Interviewer: What stands out at this site on DivIVA, the cell division protein from Paenibacillaceae?

Designer: A phenylalanine on a target helix, with several side chains of the 94-residue minibinder gathered around it. All structures and binding outcomes here come from a structure prediction model, not from measurement.

Interviewer: The target sequence is: MSSRKHFTLAEARRVLPIVTEELIRLQKLQKEFHQKLLLLRTLNADERFKLECNLEFLNIQAKLHARNITSQGALLKDVDLGLVDFPSSLDGEEILLCWKLGEKDIEYYHGLQEGFRGRKKIKPD

The starting binder is: RRLSREEQRERAAERRREEMDPEVARRELREQLERYLRTVRRARRRPGISEEDREVYEALEEAAEEILESLPGFGPPDASLDPILAAGERVARR

In silico complex, binder last:
Amino acid sequence: MSSRKHFTLAEARRVLPIVTEELIRLQKLQKEFHQKLLLLRTLNADERFKLECNLEFLNIQAKLHARNITSQGALLKDVDLGLVDFPSSLDGEEILLCWKLGEKDIEYYHGLQEGFRGRKKIKPD
Amino acid sequence: RRLSREEQRERAAERRREEMDPEVARRELREQLERYLRTVRRARRRPGISEEDREVYEALEEAAEEILESLPGFGPPDASLDPILAAGERVARR
């Protein structure tokens, strides 16, 4: 039976560069996809079909990059906002280490039922 | 405090999606790429297609084939994803 990856803070920090790179690429693909989708309604049938093929390929690339994040054991919570959680524990309880694209390092966590807005800073120790 | 049965089912489904078997995920992506290739090949072979359009579909076909060739077949869950990442990087540069 496969089980969910359980990160220490050090382990999560170690994979963060990979997660960052993939998330940046994923955001760029999402932006390109959205921009091209807006054009779709303005095209004739032949141009529309060609653009639809490009859109499908962007979707395939996006799935690849999203998978590269989740294969590390990370939880991709929100692509637009750049939110990623890492399953972990603190004092014997399950928590999620919480990181947002643009933050220098992983410095926050929250409980399984809480979200980004309820996150708490990890105390140095 | 126990969750309701509905809440328990919702949580189980969410965890399952987050923990999808790597082999199933690879199979689904492979199937999507194979369907995509059939679509693009049909478009490329269309009678009366312009040279410009044909070249676009050829480029898409080649890029998708590179990703498909880089995907591991069905295998152990610990199979490397490095070839898939490399293919994605090559396509992104185009």
């Amino acid at each position: 039976m496969s089980s969910r990856k359980h990160f220490t803070l050090a382990e999560a920090r170690r994979v963060l560069p990979i997660v960052t790179e993939e998330l940046i690429r994923l955001q760029k693909l999402q932006k390109e996809f959205h921009q091209k989708l807006l054009l779709l309604r303005t095209l004739n049938a032949d141009e529309r079909f060609k653009l639809e093929c490009n859109l499908e390929f962007l979707n395939i690339q996006a799935k690849l990059h999203a998978r590269n994040i989740t294969s590390q054991g990370a939880l991709l919570k929100d692509v637009d906002l750049g939110l990623v959680d890492f399953p972990s524990s603190l004092d014997g309880e399950e928590i999620l280490l919480c990181w947002k694209l643009g933050e220098k390092d992983i410095e926050y966590y929250h409980g399984l039922q809480e979200g980004f807005r309820g996150r708490k800073k990890i105390k140095p120790d | 405090r126990r969750l309701s049965r509905e809440e328990q089912r919702e949580r189980a489904a969410e965890r399952r999606r987050e923990e999808m078997d790597p082999e199933v995920a690879r199979r689904e992506l492979r199937e999507q790429l194979e369907r995509y290739l059939r679509t693009v090949r049909r478009a490329r072979r269309r009678p009366g297609i312009s040279e410009e359009d044909r070249e676009v579909y050829e480029a898409l076909e080649e890029a998708a084939e590179e990703i498909l060739e880089s995907l591991p077949g069905f295998g152990p869950p610990d199979a490397s994803l490095d070839p898939i990442l490399a293919a994605g990087e090559r396509v992104a540069r185009r």

Each trial is compared with the parent, the best design so far. What happens when the binder takes Y36V and L60F together?

Designer: Y36, on binder helix 2, lies against target C53, E56, I60 and that phenylalanine, F57, and hydrogen-bonds to the C53 backbone. L60, on helix 3, touches target C53 and F57. The pair is inferior by the score, and the model cannot place it reliably. Losing a ring or crowding its neighbour could each be responsible.

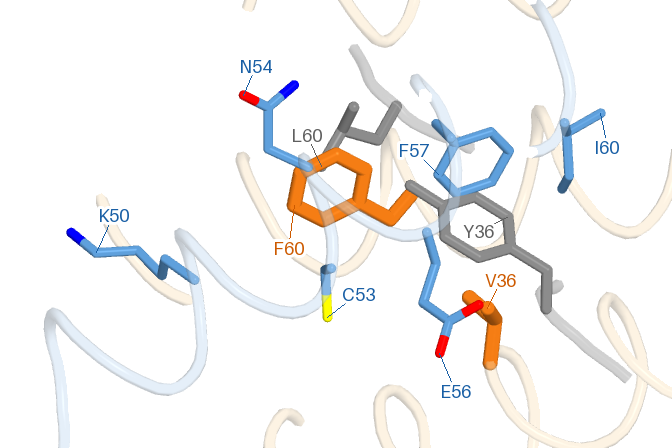
Y36V and L60F near target C53, F57 and I60, with old side chains gray, new ones orange and target residues blue. Each close-up shows one of several predicted models, with close polar atoms joined by dashes; the text counts only contacts that most of the models share.

Interviewer: What about A63G?

Designer: Binder A63, on helix 3, rests against target F57. The score rates glycine far superior, so it enters the parent. G63 only grazes F57. Glycine usually destabilizes a helix, but removing the methyl may give the target's ring room to settle.

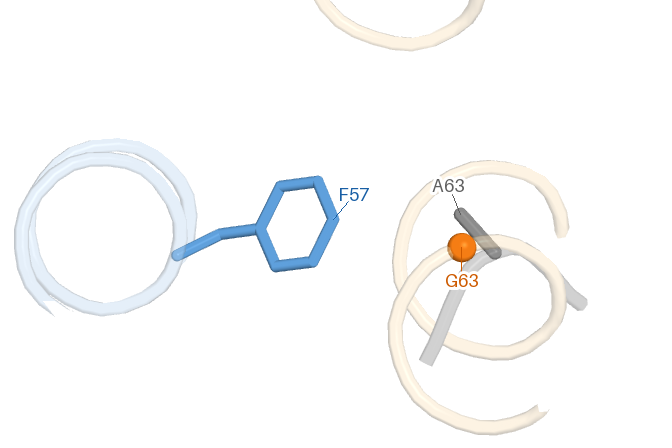
A63G beside target F57.

Interviewer: And Y36I?

Designer: The binder's tyrosine covers target C53, E56, F57 and I60. Isoleucine is far inferior by the score, with no dependable pose. It is hydrophobic, but its short, branched shape probably cannot cover what a flat ring does.

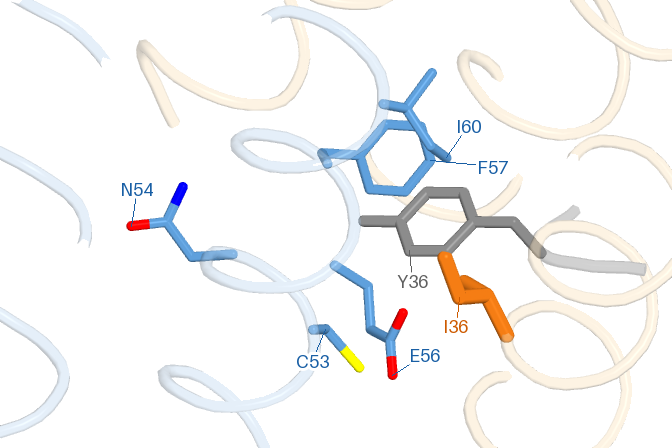
Y36I near target C53, E56, F57 and I60.

Interviewer: How does D53E fare?

Designer: Binder D53, on helix 3, forms a salt bridge with target K50 and lies near the like-charged E47. By the score, glutamate is far inferior, and its placement is uncertain. The charge is unchanged, so the extra length may be what suits this spot poorly.

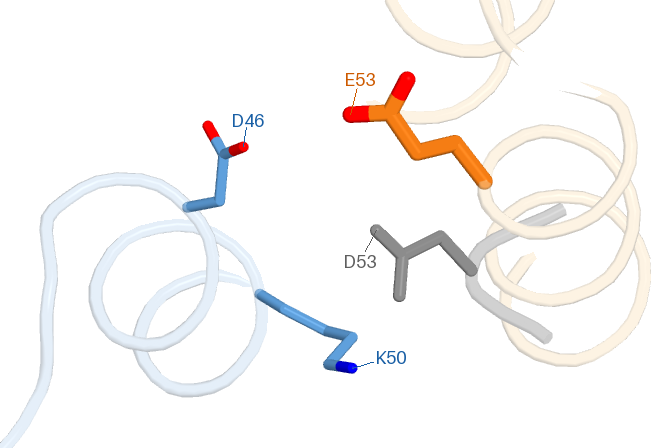
D53E laid onto the parent's pose, near target D46 and K50.

Interviewer: What does Y36F do?

Designer: It removes the hydroxyl from the binder ring that spans target C53 to I60 and hydrogen-bonds to the C53 backbone. The variant is superior by the score and becomes the parent. F36 loses the hydrogen bond but still meets C53, E56, F57 and I60. The ring appears to be what matters, and a partly buried hydroxyl may cost more than its bond returns.

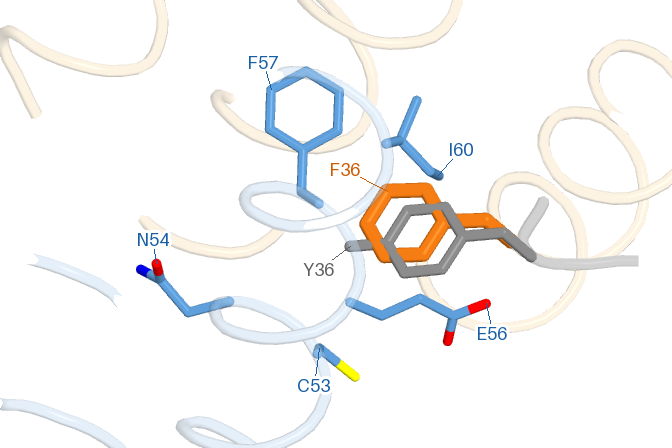
Y36F against target C53, E56, F57 and I60.

Interviewer: What about M20A?

Designer: M20 sits in a binder loop with no consistent target contact. The score is about level, and the parent stays. Alanine makes no steady contact either. Elsewhere binder L81 leaves target N68, apparently at little cost.

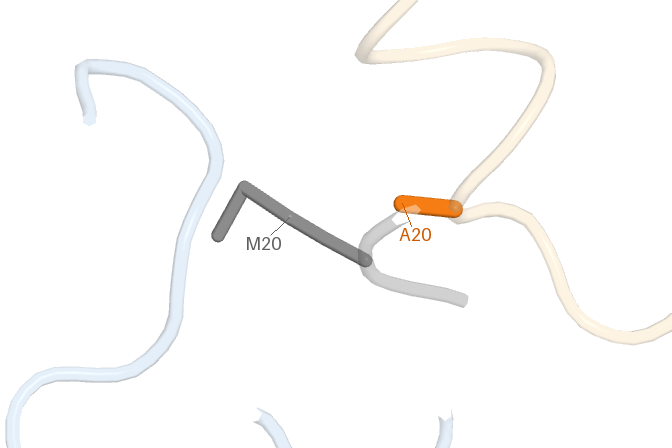
M20A with the parent laid onto the new pose and no target residue close enough to draw.

Interviewer: And E19L, next door?

Designer: E19, on binder helix 1, pairs with target R4 in the starting design but has no steady partner in this parent. Leucine is comparable by the score and is not kept. The pose moves and L19 just brushes R4, suggesting the charge is dispensable.

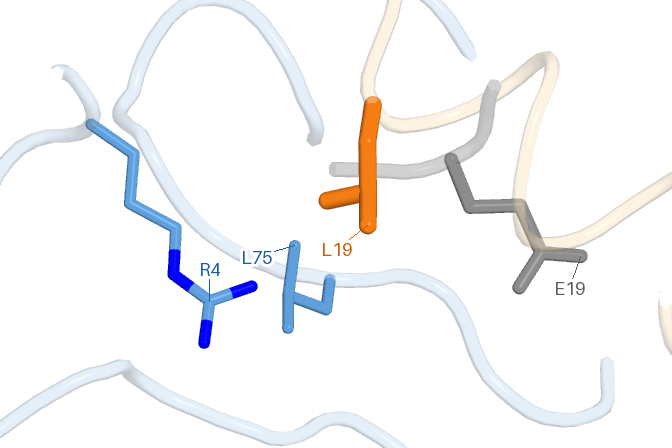
E19L near target R4 and L75, with the parent laid onto the new pose.

Interviewer: What comes of R93A?

Designer: R93, on binder helix 4, has no lasting contact with the target. The score hardly changes, so the parent stands. A93 also lacks a partner, which probably explains the indifference.

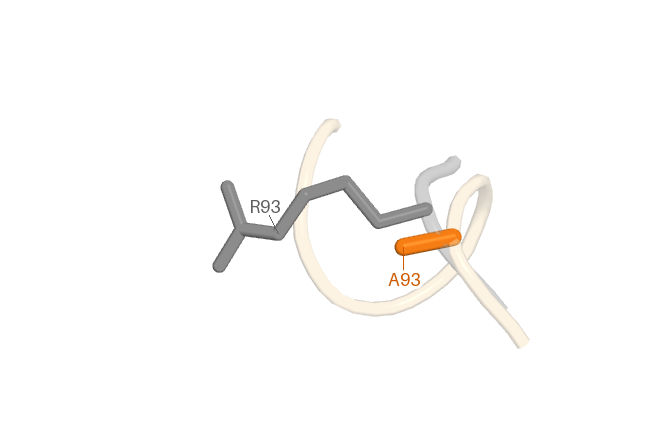
R93A, with no target residue close enough to draw.

Interviewer: How about Q32L with Y57F?

Designer: Binder Q32, on helix 2, touches target I60 and hydrogen-bonds to K63. Binder Y57, on helix 3, lies against target F49, K50 and C53. Together the substitutions are far inferior by the score. The pose shifts, L32 merely leans on K63, and binder L81 leaves target N68, while the new phenylalanine keeps the tyrosine's three neighbours. Losing the polar link to K63 is a plausible cause, but the missing hydroxyl cannot be excluded.

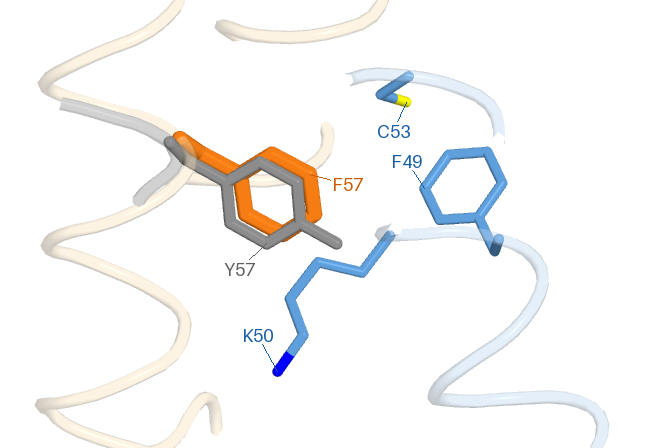
Y57F beside target F49, K50 and C53.

Interviewer: And Y57D alone?

Designer: That replaces the binder ring lying on target F49, K50 and C53. The score marks it far inferior, and no reliable arrangement emerges. Aspartate could in principle pair with K50, but it probably cannot replace the ring's broad nonpolar surface.

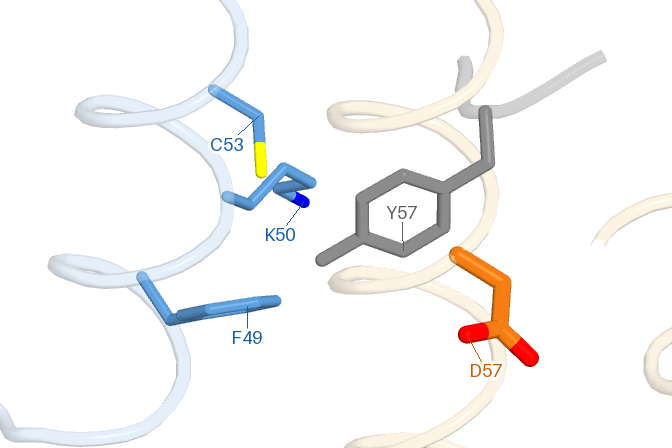
Y57D laid onto the parent's pose, near target F49, K50 and C53.

Interviewer: What happens with F36V?

Designer: Binder F36 covers target C53, E56, F57 and I60. Valine proves far inferior by the score, leaving the pose unresolved. Like isoleucine, it seems unable to stand in for a ring. Valine at 36 could therefore account for the first trial, leaving the effect of L60F unknown.

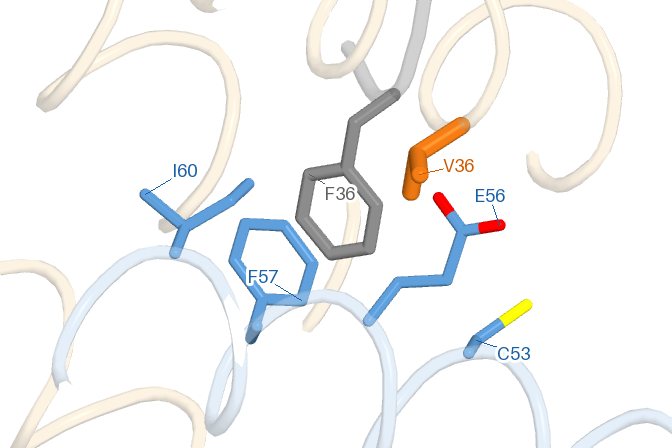
F36V near target C53, E56, F57 and I60.

Interviewer: What about L29P with V40E?

Designer: Both are on binder helix 2, where L29 touches target L64 and V40 touches C53. This combination is far inferior by the score, with no trustworthy docking. Proline may disrupt the helix, and glutamate may force a charge into a nonpolar contact. The trial cannot separate the two.

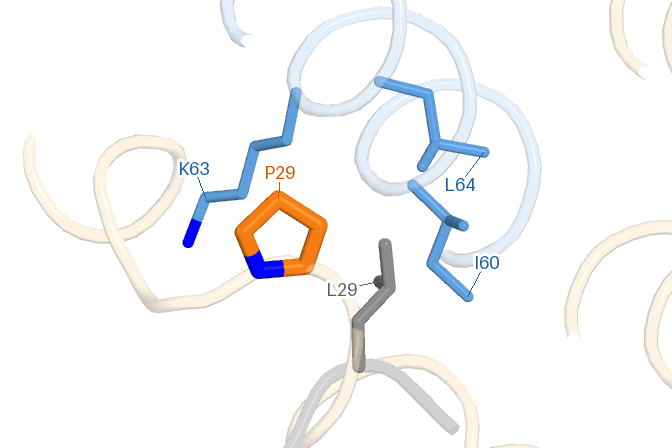
L29P near target I60, K63 and L64.

Interviewer: And L60D?

Designer: Binder L60 fits against target C53, N54 and F57. By the score, aspartate is far inferior. The pose changes and D60 only skims those three residues. A short, charged side chain likely leaves a gap while giving up favorable contact with water.

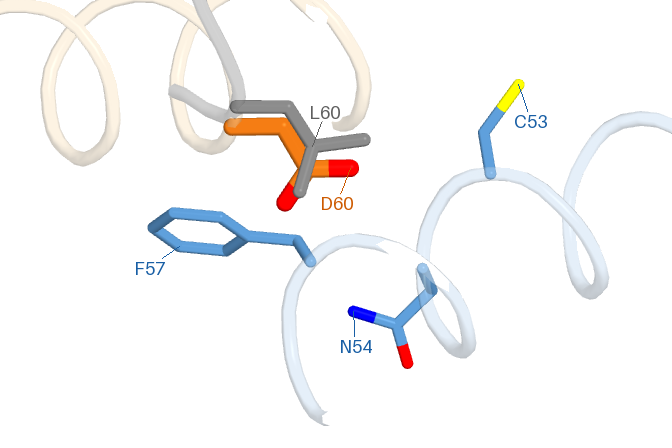
L60D near target C53, N54 and F57.

Interviewer: How does D53W turn out?

Designer: Binder D53 pairs with target K50, close to E47. Tryptophan is far inferior by the score, and the model finds no convincing pose. It removes the charge and adds bulk. Since glutamate also fares poorly, the position seems to need a short side chain, perhaps specifically a short acid.

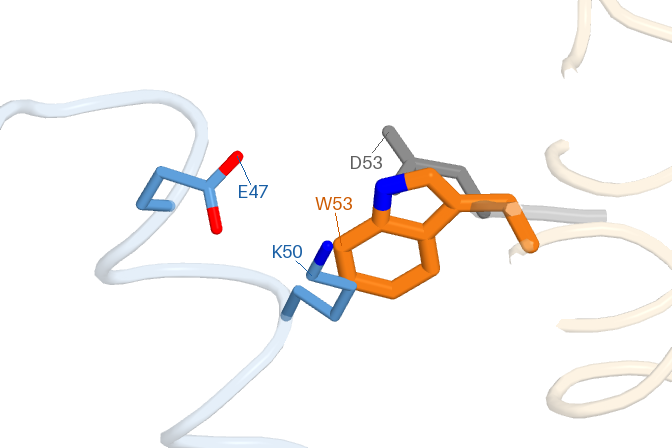
D53W laid onto the parent's pose, near target E47 and K50.

Interviewer: What about Q32D with P72E?

Designer: Binder Q32 touches target I60 and hydrogen-bonds to K63, while P72, on helix 3, has no regular target contact. The pair is superior by the score, and both are carried forward. In a shifted pose, D32 keeps I60 and forms a salt bridge with K63, despite the like-charged E56 nearby. E72 finds no steady partner, and binder L81 leaves target N68. The salt bridge may help, but so might replacing a helical proline, so neither substitution gets sole credit.

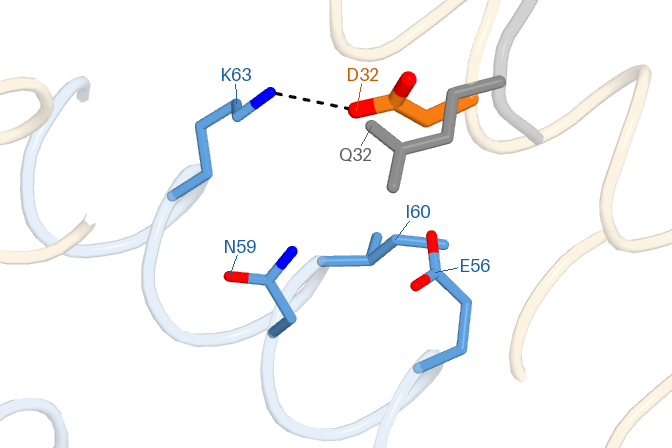
Q32D among target E56, N59, I60 and K63.

Interviewer: And D21E?

Designer: D21 is in a binder loop, without a stable target contact. The score finds glutamate inferior. E21 has no steady contact either, though the pose moves and binder D53 approaches the like-charged target E47. The contacts at 21 do not explain the result.

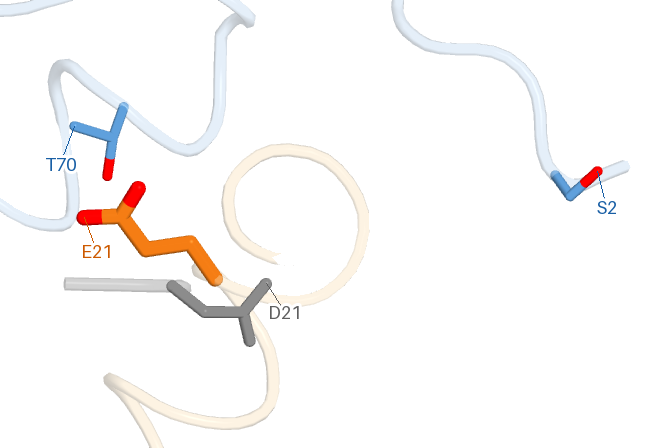
D21E near target S2 and T70.

Interviewer: What does L29A do?

Designer: In this parent, binder L29 reaches target I60, K63 and L64. Alanine is inferior by the score and retains only L64. As the pose shifts, binder I67 loses target L64. Like charges also rearrange: binder R16 nears target R4 and binder D53 nears target E47, while binder R26 leaves target R67. Leucine's reach probably helps seat helix 2.

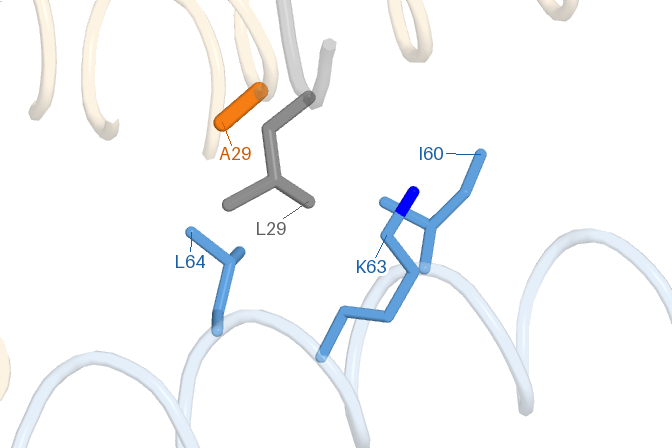
L29A near target I60, K63 and L64.

Interviewer: Which design is best overall?

Designer: The one carrying A63G, Y36F, Q32D and P72E. It is far superior to the start by the score, and its predicted interface is confident.

Its sequence is: RRLSREEQRERAAERRREEMDPEVARRELREDLERFLRTVRRARRRPGISEEDREVYEALEEGAEEILESLEGFGPPDASLDPILAAGERVARR

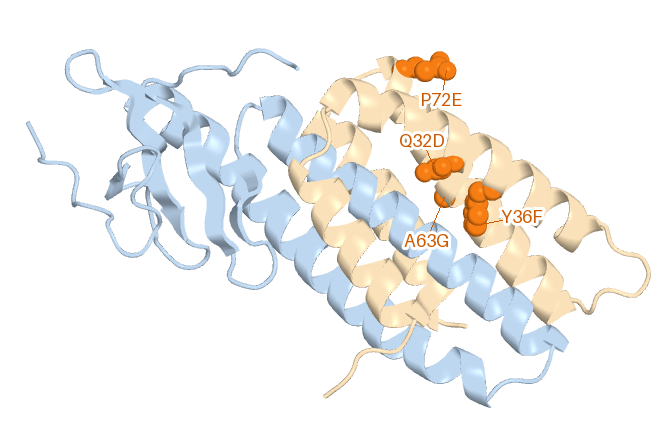
The final complex, with the target pale blue, the binder pale orange and side chains that differ from the start as orange spheres.

Interviewer: So what does this target want from a binder?

Designer: The predictions favor nonpolar cover along the target helix from F49 to L64. At binder position 36 they favor an aromatic ring, phenylalanine over tyrosine. They also favor leucine at 60 against target C53 and F57, leucine at 29 against target I60 and L64, and tyrosine at 57 against target F49 and K50. At binder 63, glycine is preferred to alanine, apparently leaving room for target F57.

Short acids face the target's lysines: binder D53 meets K50, and binder D32 meets K63, though D32 is supported only together with E72. Binder positions 19, 20 and 93 tolerate the substitutions tried, whereas 21 prefers aspartate to glutamate.

The predictions argue against valine or isoleucine at binder 36, aspartate at 57 or 60, longer side chains at 53 and alanine at 29. They also disfavor Q32L with Y57F and L29P with V40E, each judged only as a pair.